# Redesigning a nanobody against Pfl01_4965

The target is UPF0250 protein Pfl01_4965 from Pseudomonas fluorescens.

Target sequence: MTDTEVKAPKIEFPQVDYPVKVISDTGVGNKDKIIDIVKKHARINDERVDERQSSNGKYTTIQLHIVATDQDQLYNINSELRATGFVHMVL

Starting nanobody, numbered sequentially along the chain: EVQLVESGGGLVQPGGSLRLSCAASGFTFSNYDFAWYRQAPGKGRELVAGISDKGFIIYADSVKGRFTISRDNAKNTLYLQMNSLRPEDTAVYYCAAIPVIPEPGVTDYRYWGQGTLVTVSS

Every structure and binding outcome here comes from prediction, and none has been measured.

## Step 1: R110F

R110F yields a binder predicted to grip the target about as firmly as the starting design. In CDR3, Arg110 hydrogen-bonds to the backbone of target Leu91. Phenylalanine cannot make that bond and only grazes target Tyr18 and Gln71, so the bond seems to be worth little. The starting design remains the running best.

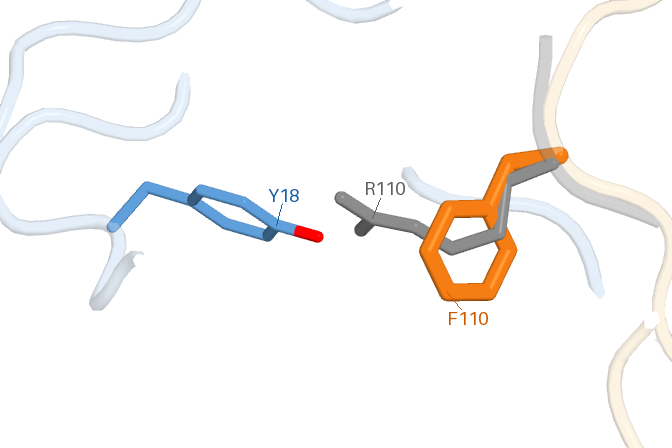
R110F near target Tyr18, with the old binder laid onto the new pose, the old side chain gray, the new one orange and the target residue blue. The close-ups each come from a single predicted structure, whose polar contacts are dashed; only those that persist from model to model count as bonds in the text.

## Step 2: P102R

Introduced into this binder, P102R is a predicted improvement for binding. Pro102 in CDR3 hardly reaches target Tyr75. Arginine lies against that ring, hydrogen-bonds to the residue through its backbone and forms a salt bridge with target Asp72. A long, positive side chain plausibly suits a helix that offers an aromatic ring beside an acid. P102R is carried forward.

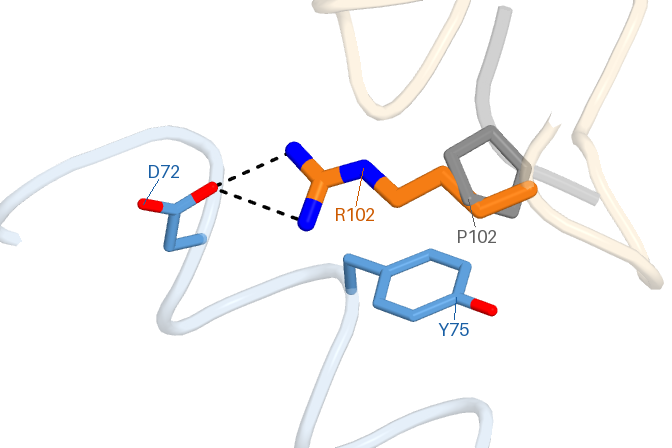
P102R with target Asp72 and Tyr75.

## Step 3: N31T+V100F+T107D

If you make N31T+V100F+T107D, predicted binding stays about the same. Binder position 31, in CDR1, has no steady contact either way. In CDR3, Phe100 rests on target Arg82 as valine does and adds a backbone hydrogen bond to target Ser79, while Asp107 stays at the fringe. Binder Tyr109 loses its hydrogen bond to target Asn78, perhaps offsetting any gain. None of these changes is kept.

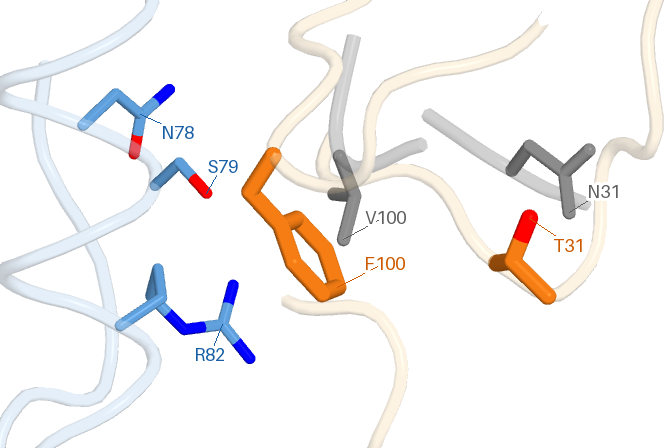
V100F and N31T with target Asn78, Ser79 and Arg82.

## Step 4: I51Q

Put simply, I51Q leaves the modelled binder sticking much as before. Isoleucine and glutamine at this CDR2 position both merely brush target Met89, which may be why polarity matters so little. Ile51 stays.

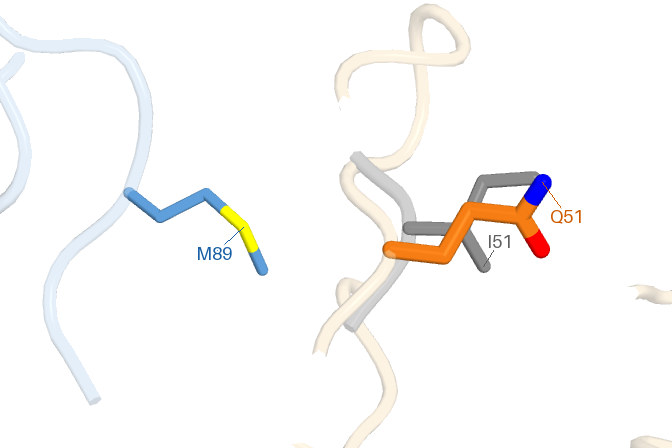
I51Q beside target Met89.

## Step 5: F56L

F56L appears to impair predicted binding slightly. Phe56 in CDR2 sits against target Ile23, Tyr59, His88 and Met89. Leucine holds the others but loses Ile23, suggesting that the broad ring spans this patch better. Phe56 is retained.

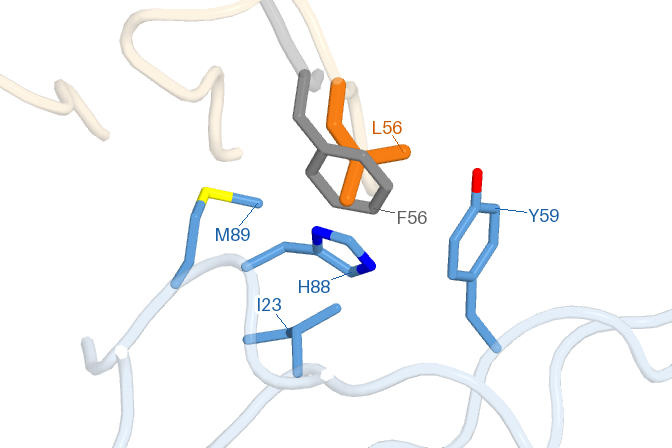
F56L with target Ile23, Tyr59, His88 and Met89.

## Step 6: S52V+D53Y

S52V+D53Y is flagged for a predicted loss of affinity. In CDR2, Val52 contacts target Met89 just as serine does, but Tyr53 gives up the aspartate's salt bridge to target Arg82 and finds no steady partner. Binder Phe56 also slips off Met89. Losing the bridge with nothing in return may be the cost, though the changes are not separated. Both are dropped.

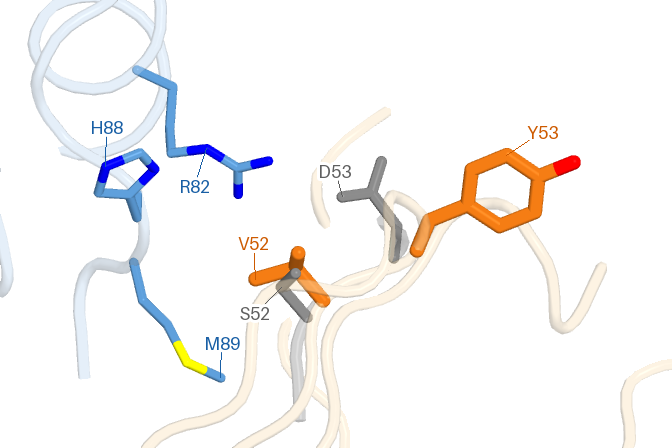
S52V and D53Y with target Arg82, His88 and Met89.

## Step 7: I51W+R102L+Y109S

I51W+R102L+Y109S yields a binder expected to grip far less firmly than the running best. Binder Trp51 still only skims target Met89. Leu102 holds on to target Tyr75 but cannot pair with Asp72. In the same CDR3 loop, Ser109 keeps target Gln71 and Leu74 but loses the tyrosine's contacts with Tyr75, Asn78 and Val90. The missing charge and ring are the likely causes, in unknown proportion. The running best stands.

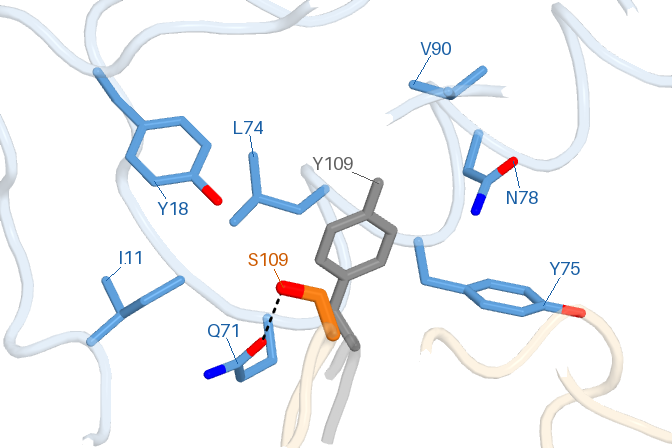
Y109S with target Gln71, Leu74, Tyr75, Asn78 and Val90.

## Step 8: I58D+T107D+Y109F

In this binder, I58D+T107D+Y109F is a setback for computed binding. Asp58 in CDR2 puts a short, charged side chain against hydrophobic target Ile23, where isoleucine sat. Binder Asp107 remains peripheral. Phe109 still covers target Leu74 and Asn78 but lacks the hydroxyl for hydrogen bonds to Asn78 and the Val90 backbone. The bridge from binder Asp53 to target Arg82 also goes. No single change can be blamed, and none is kept.

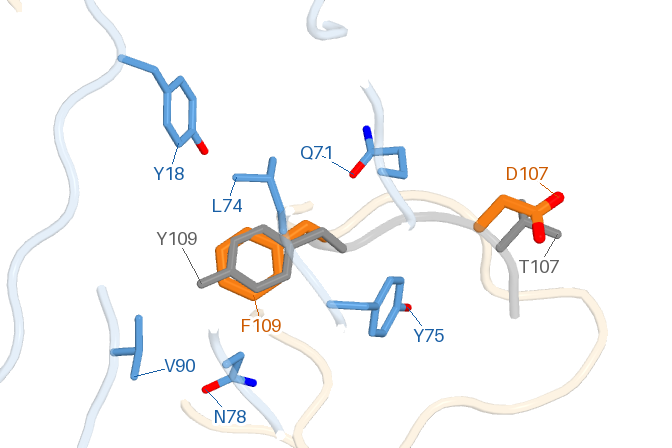
Y109F and T107D with target Gln71, Leu74, Tyr75, Asn78 and Val90.

## Step 9: I58V+R110M

Make I58V+R110M, and predicted binding stays roughly put. The smaller Val58 trades target Ile23 for Met89, while Met110 loses the arginine's packing against target Leu91. New framework contacts with target Val6 and Lys7 may compensate. The running best is unchanged.

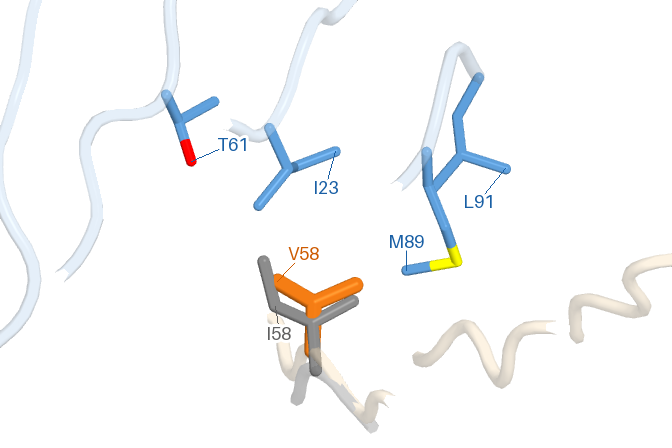
I58V with target Ile23, Thr61, Met89 and Leu91.

## Step 10: D53Y+I58Y

In short, D53Y+I58Y has the binder sticking about as before in the prediction. Tyr53 again forfeits the salt bridge, but this time it lies against target Arg82. Tyr58 extends beyond target Ile23 to Lys21 and Thr61. The added packing may make up for the lost charge pair. Neither change is adopted.

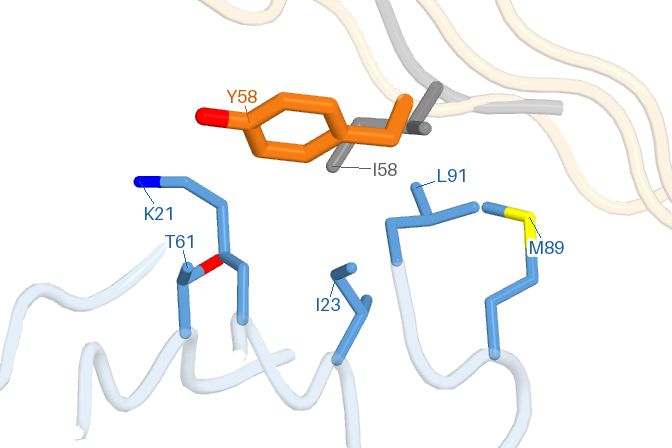
I58Y with target Lys21, Ile23 and Thr61.

## Step 11: R102A+T107D+D108G

R102A+T107D+D108G appears to weaken modelled binding. Ala102 still touches target Tyr75 but loses the bridge to Asp72. Binder Asp107 pairs with target Lys10, and Gly108 replaces packing on target Gln71 with backbone hydrogen bonds to Gln71 and Tyr75. The pose shifts, however, and binder Tyr109 loses its bonds to target Gln71 and Val90. The new contacts apparently do not repay the disturbance to CDR3, and the set is discarded.

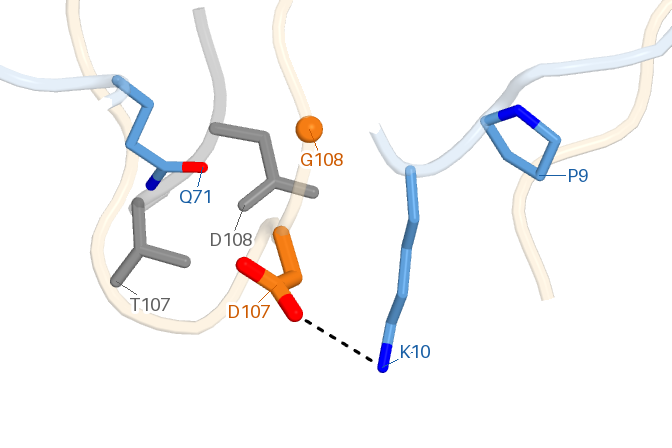
D108G and T107D with target Pro9, Lys10 and Gln71.

## Step 12: I58Y

I58Y registers as making little difference to predicted affinity. Tyrosine keeps target Ile23, reaches Lys21 and hydrogen-bonds to Arg52, while binder Asp33 loses target Met89 and binder Tyr109 loses its bond to target Asn78. Extra contacts at position 58 need not bring a net gain. Ile58 stays.

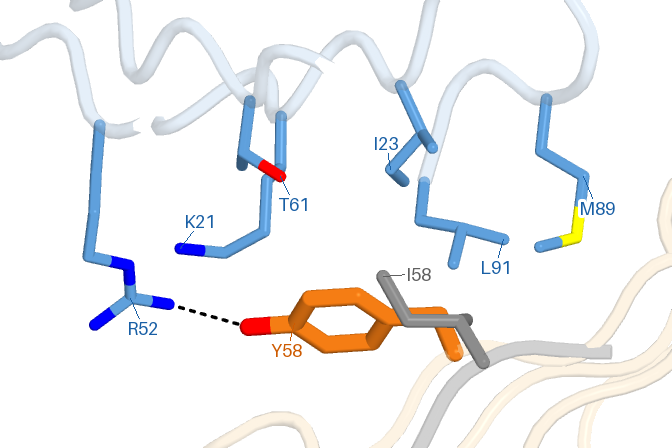
I58Y with target Lys21, Ile23 and Arg52.

## Step 13: Y109F

Y109F yields a binder computed to hold about as firmly as the running best. The hydrogen bonds to target Asn78 and Val90 disappear, but the ring stays on Leu74 and Asn78, and the backbone still bonds to Gln71. The hydroxyl therefore looks dispensable, and Y109F alone does not explain step 8. Tyr109 is retained.

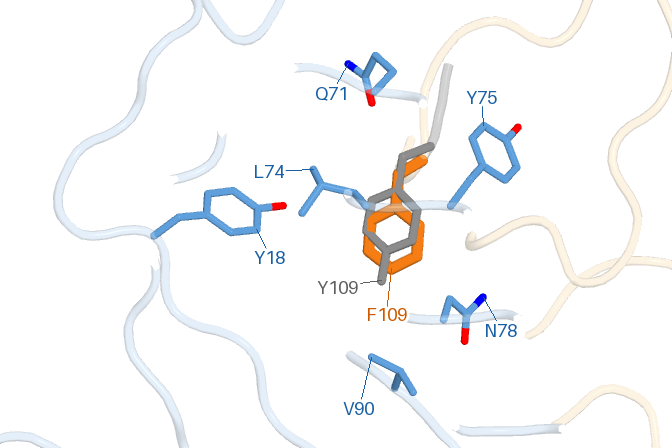
Y109F with target Gln71, Leu74, Asn78 and Val90.

## Step 14: Y32F+I58F+R110F

Introduced together, Y32F+I58F+R110F is an improvement for predicted binding. Binder position 32 in CDR1 has no steady contact before or after. Phe58 meets target Ile23 and Phe110 meets target Leu91, as their predecessors do, and binder Val100 gains a backbone hydrogen bond to target Tyr75. Nonpolar rings suit those aliphatic partners, but R110F alone is neutral in step 1, and the contacts do not clearly explain the gain. All three changes enter the running best.

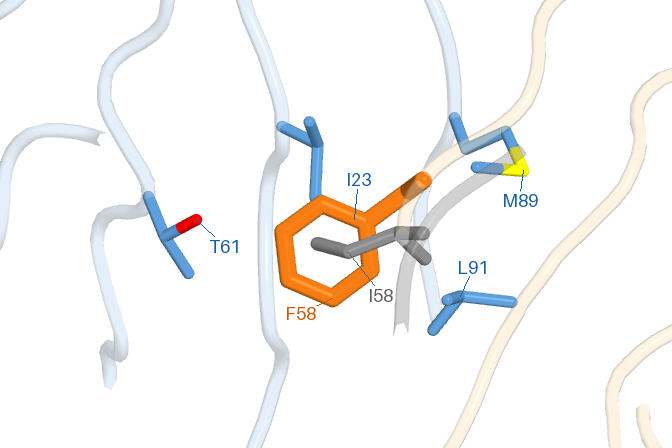
I58F with target Ile23, Thr61, Met89 and Leu91.

## Step 15: A35L+F58E

If you make A35L+F58E, predicted binding goes up slightly. Ala35 in CDR1 scarcely reaches target Leu91, whereas leucine settles against both Met89 and Leu91 on the target's last strand. Glu58 keeps the contact with target Ile23, presumably through its methylene groups. Better hydrophobic filling by Leu35 is the likelier explanation, although it is not tested alone. Both changes are carried forward.

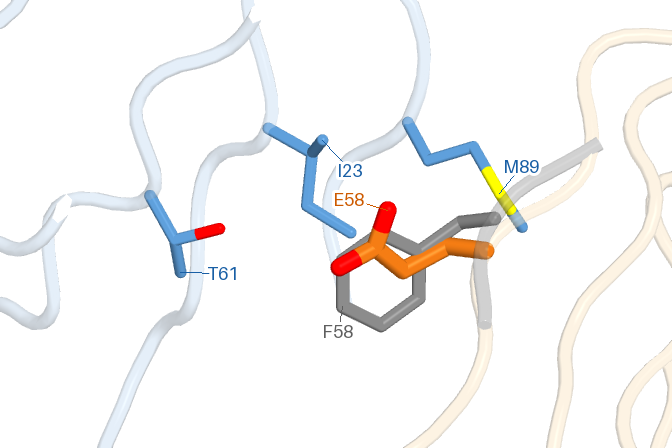
F58E with target Ile23, Thr61 and Met89.

## Step 16: L35A+E58I+P99A

Put simply, L35A+E58I+P99A makes the modelled binder stick less tightly. Ala35 withdraws from target Met89 and Leu91, and binder Ile98 and Phe110 lose their packing on Leu91 too. Ile58 keeps target Ile23, and CDR3 position 99 only grazes target Tyr75 and Asn78 either way. This points to a loosened hydrophobic cluster around Leu91. The changes are not kept.

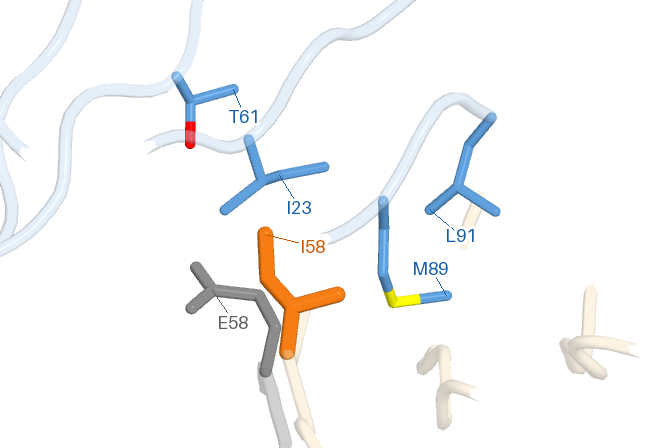
E58I with target Ile23, Thr61, Met89 and Leu91.

## Step 17: L35A+D53Y+F110R

L35A+D53Y+F110R appears to impair predicted binding severely. Ala35 has no steady contact, Arg110 only skims target Leu91, and binder Ile98 comes off that residue as well. Tyr53 loses the bridge to target Arg82 and hardly touches it. Weakening the hydrophobic cluster and a charge pair at once may explain the size of the loss. The running best stands.

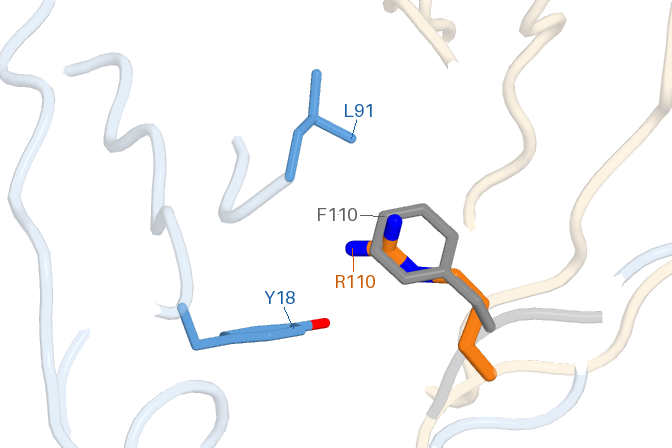
F110R with target Tyr18 and Leu91.

## Step 18: G50Y+I98L

G50Y+I98L draws a flag for lower predicted affinity. In CDR2, Gly50 barely reaches the target, whereas tyrosine contacts target Met89 and Leu91 and hydrogen-bonds to the His88 backbone. Yet binder Asp33, Leu35 and Ser52 all lose Met89, as though the ring crowds them out. In CDR3, Leu98 also loses isoleucine's close fit on target Leu91. Either change could be responsible, and neither is kept.

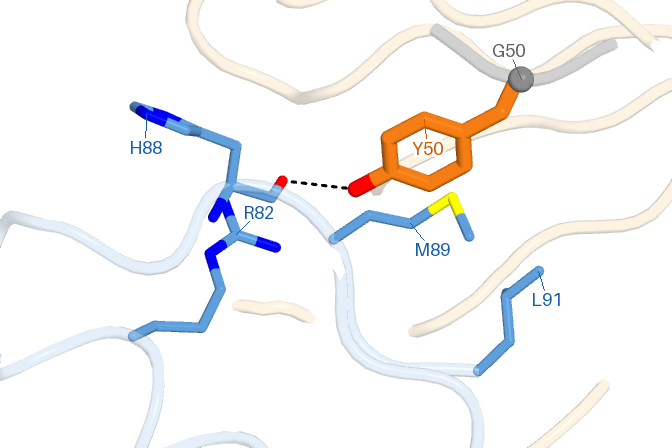
G50Y with target Arg82, His88, Met89 and Leu91.

## What this target wants from a binder

The overall best design comes from step 15 and carries Y32F+A35L+I58E+P102R+R110F. It is predicted to bind far better than the start, with a confidently modelled interface.

Final sequence: EVQLVESGGGLVQPGGSLRLSCAASGFTFSNFDFLWYRQAPGKGRELVAGISDKGFIEYADSVKGRFTISRDNAKNTLYLQMNSLRPEDTAVYYCAAIPVIREPGVTDYFYWGQGTLVTVSS

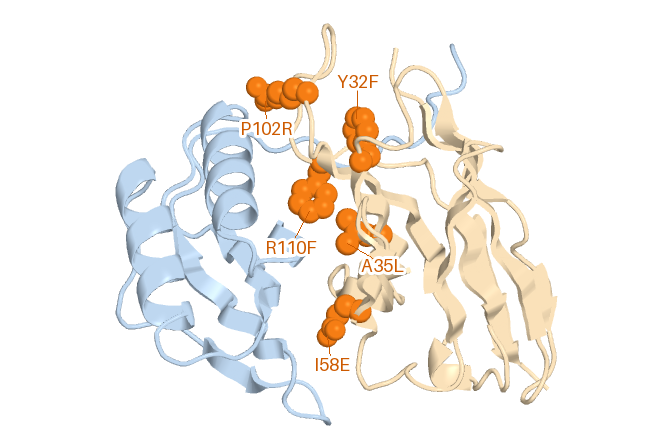
The final complex, with the target pale blue, the binder pale orange and side chains that differ from the start as orange spheres.

On the target's strands, the predictions favor close hydrophobic packing. Binder Leu35, Ile98 and Phe110 gather around target Leu91, while binder Leu35 and Phe56 cover target Met89. At position 56 a ring does slightly better than leucine. Binder position 58, beside target Ile23, accepts varied side chains, although the set containing aspartate fares worse.

On the helical side, they favor complementary charges and an aromatic ring. Binder Arg102, against target Asp72 and Tyr75, is the only gain traced to a single change. Binder Asp33 and Asp53 pair with target Arg82, and either tyrosine or phenylalanine at binder position 109 serves against target Leu74 and Asn78.

The predictions disfavor combinations that remove the binder's charge at 102, shrink 35 or 109, or put a bulky ring at 50 alongside leucine at 98. Replacing Asp53 is risky, though tolerated in the variant where tyrosine packs against target Arg82. These warnings come from grouped changes, so each position's share remains an inference.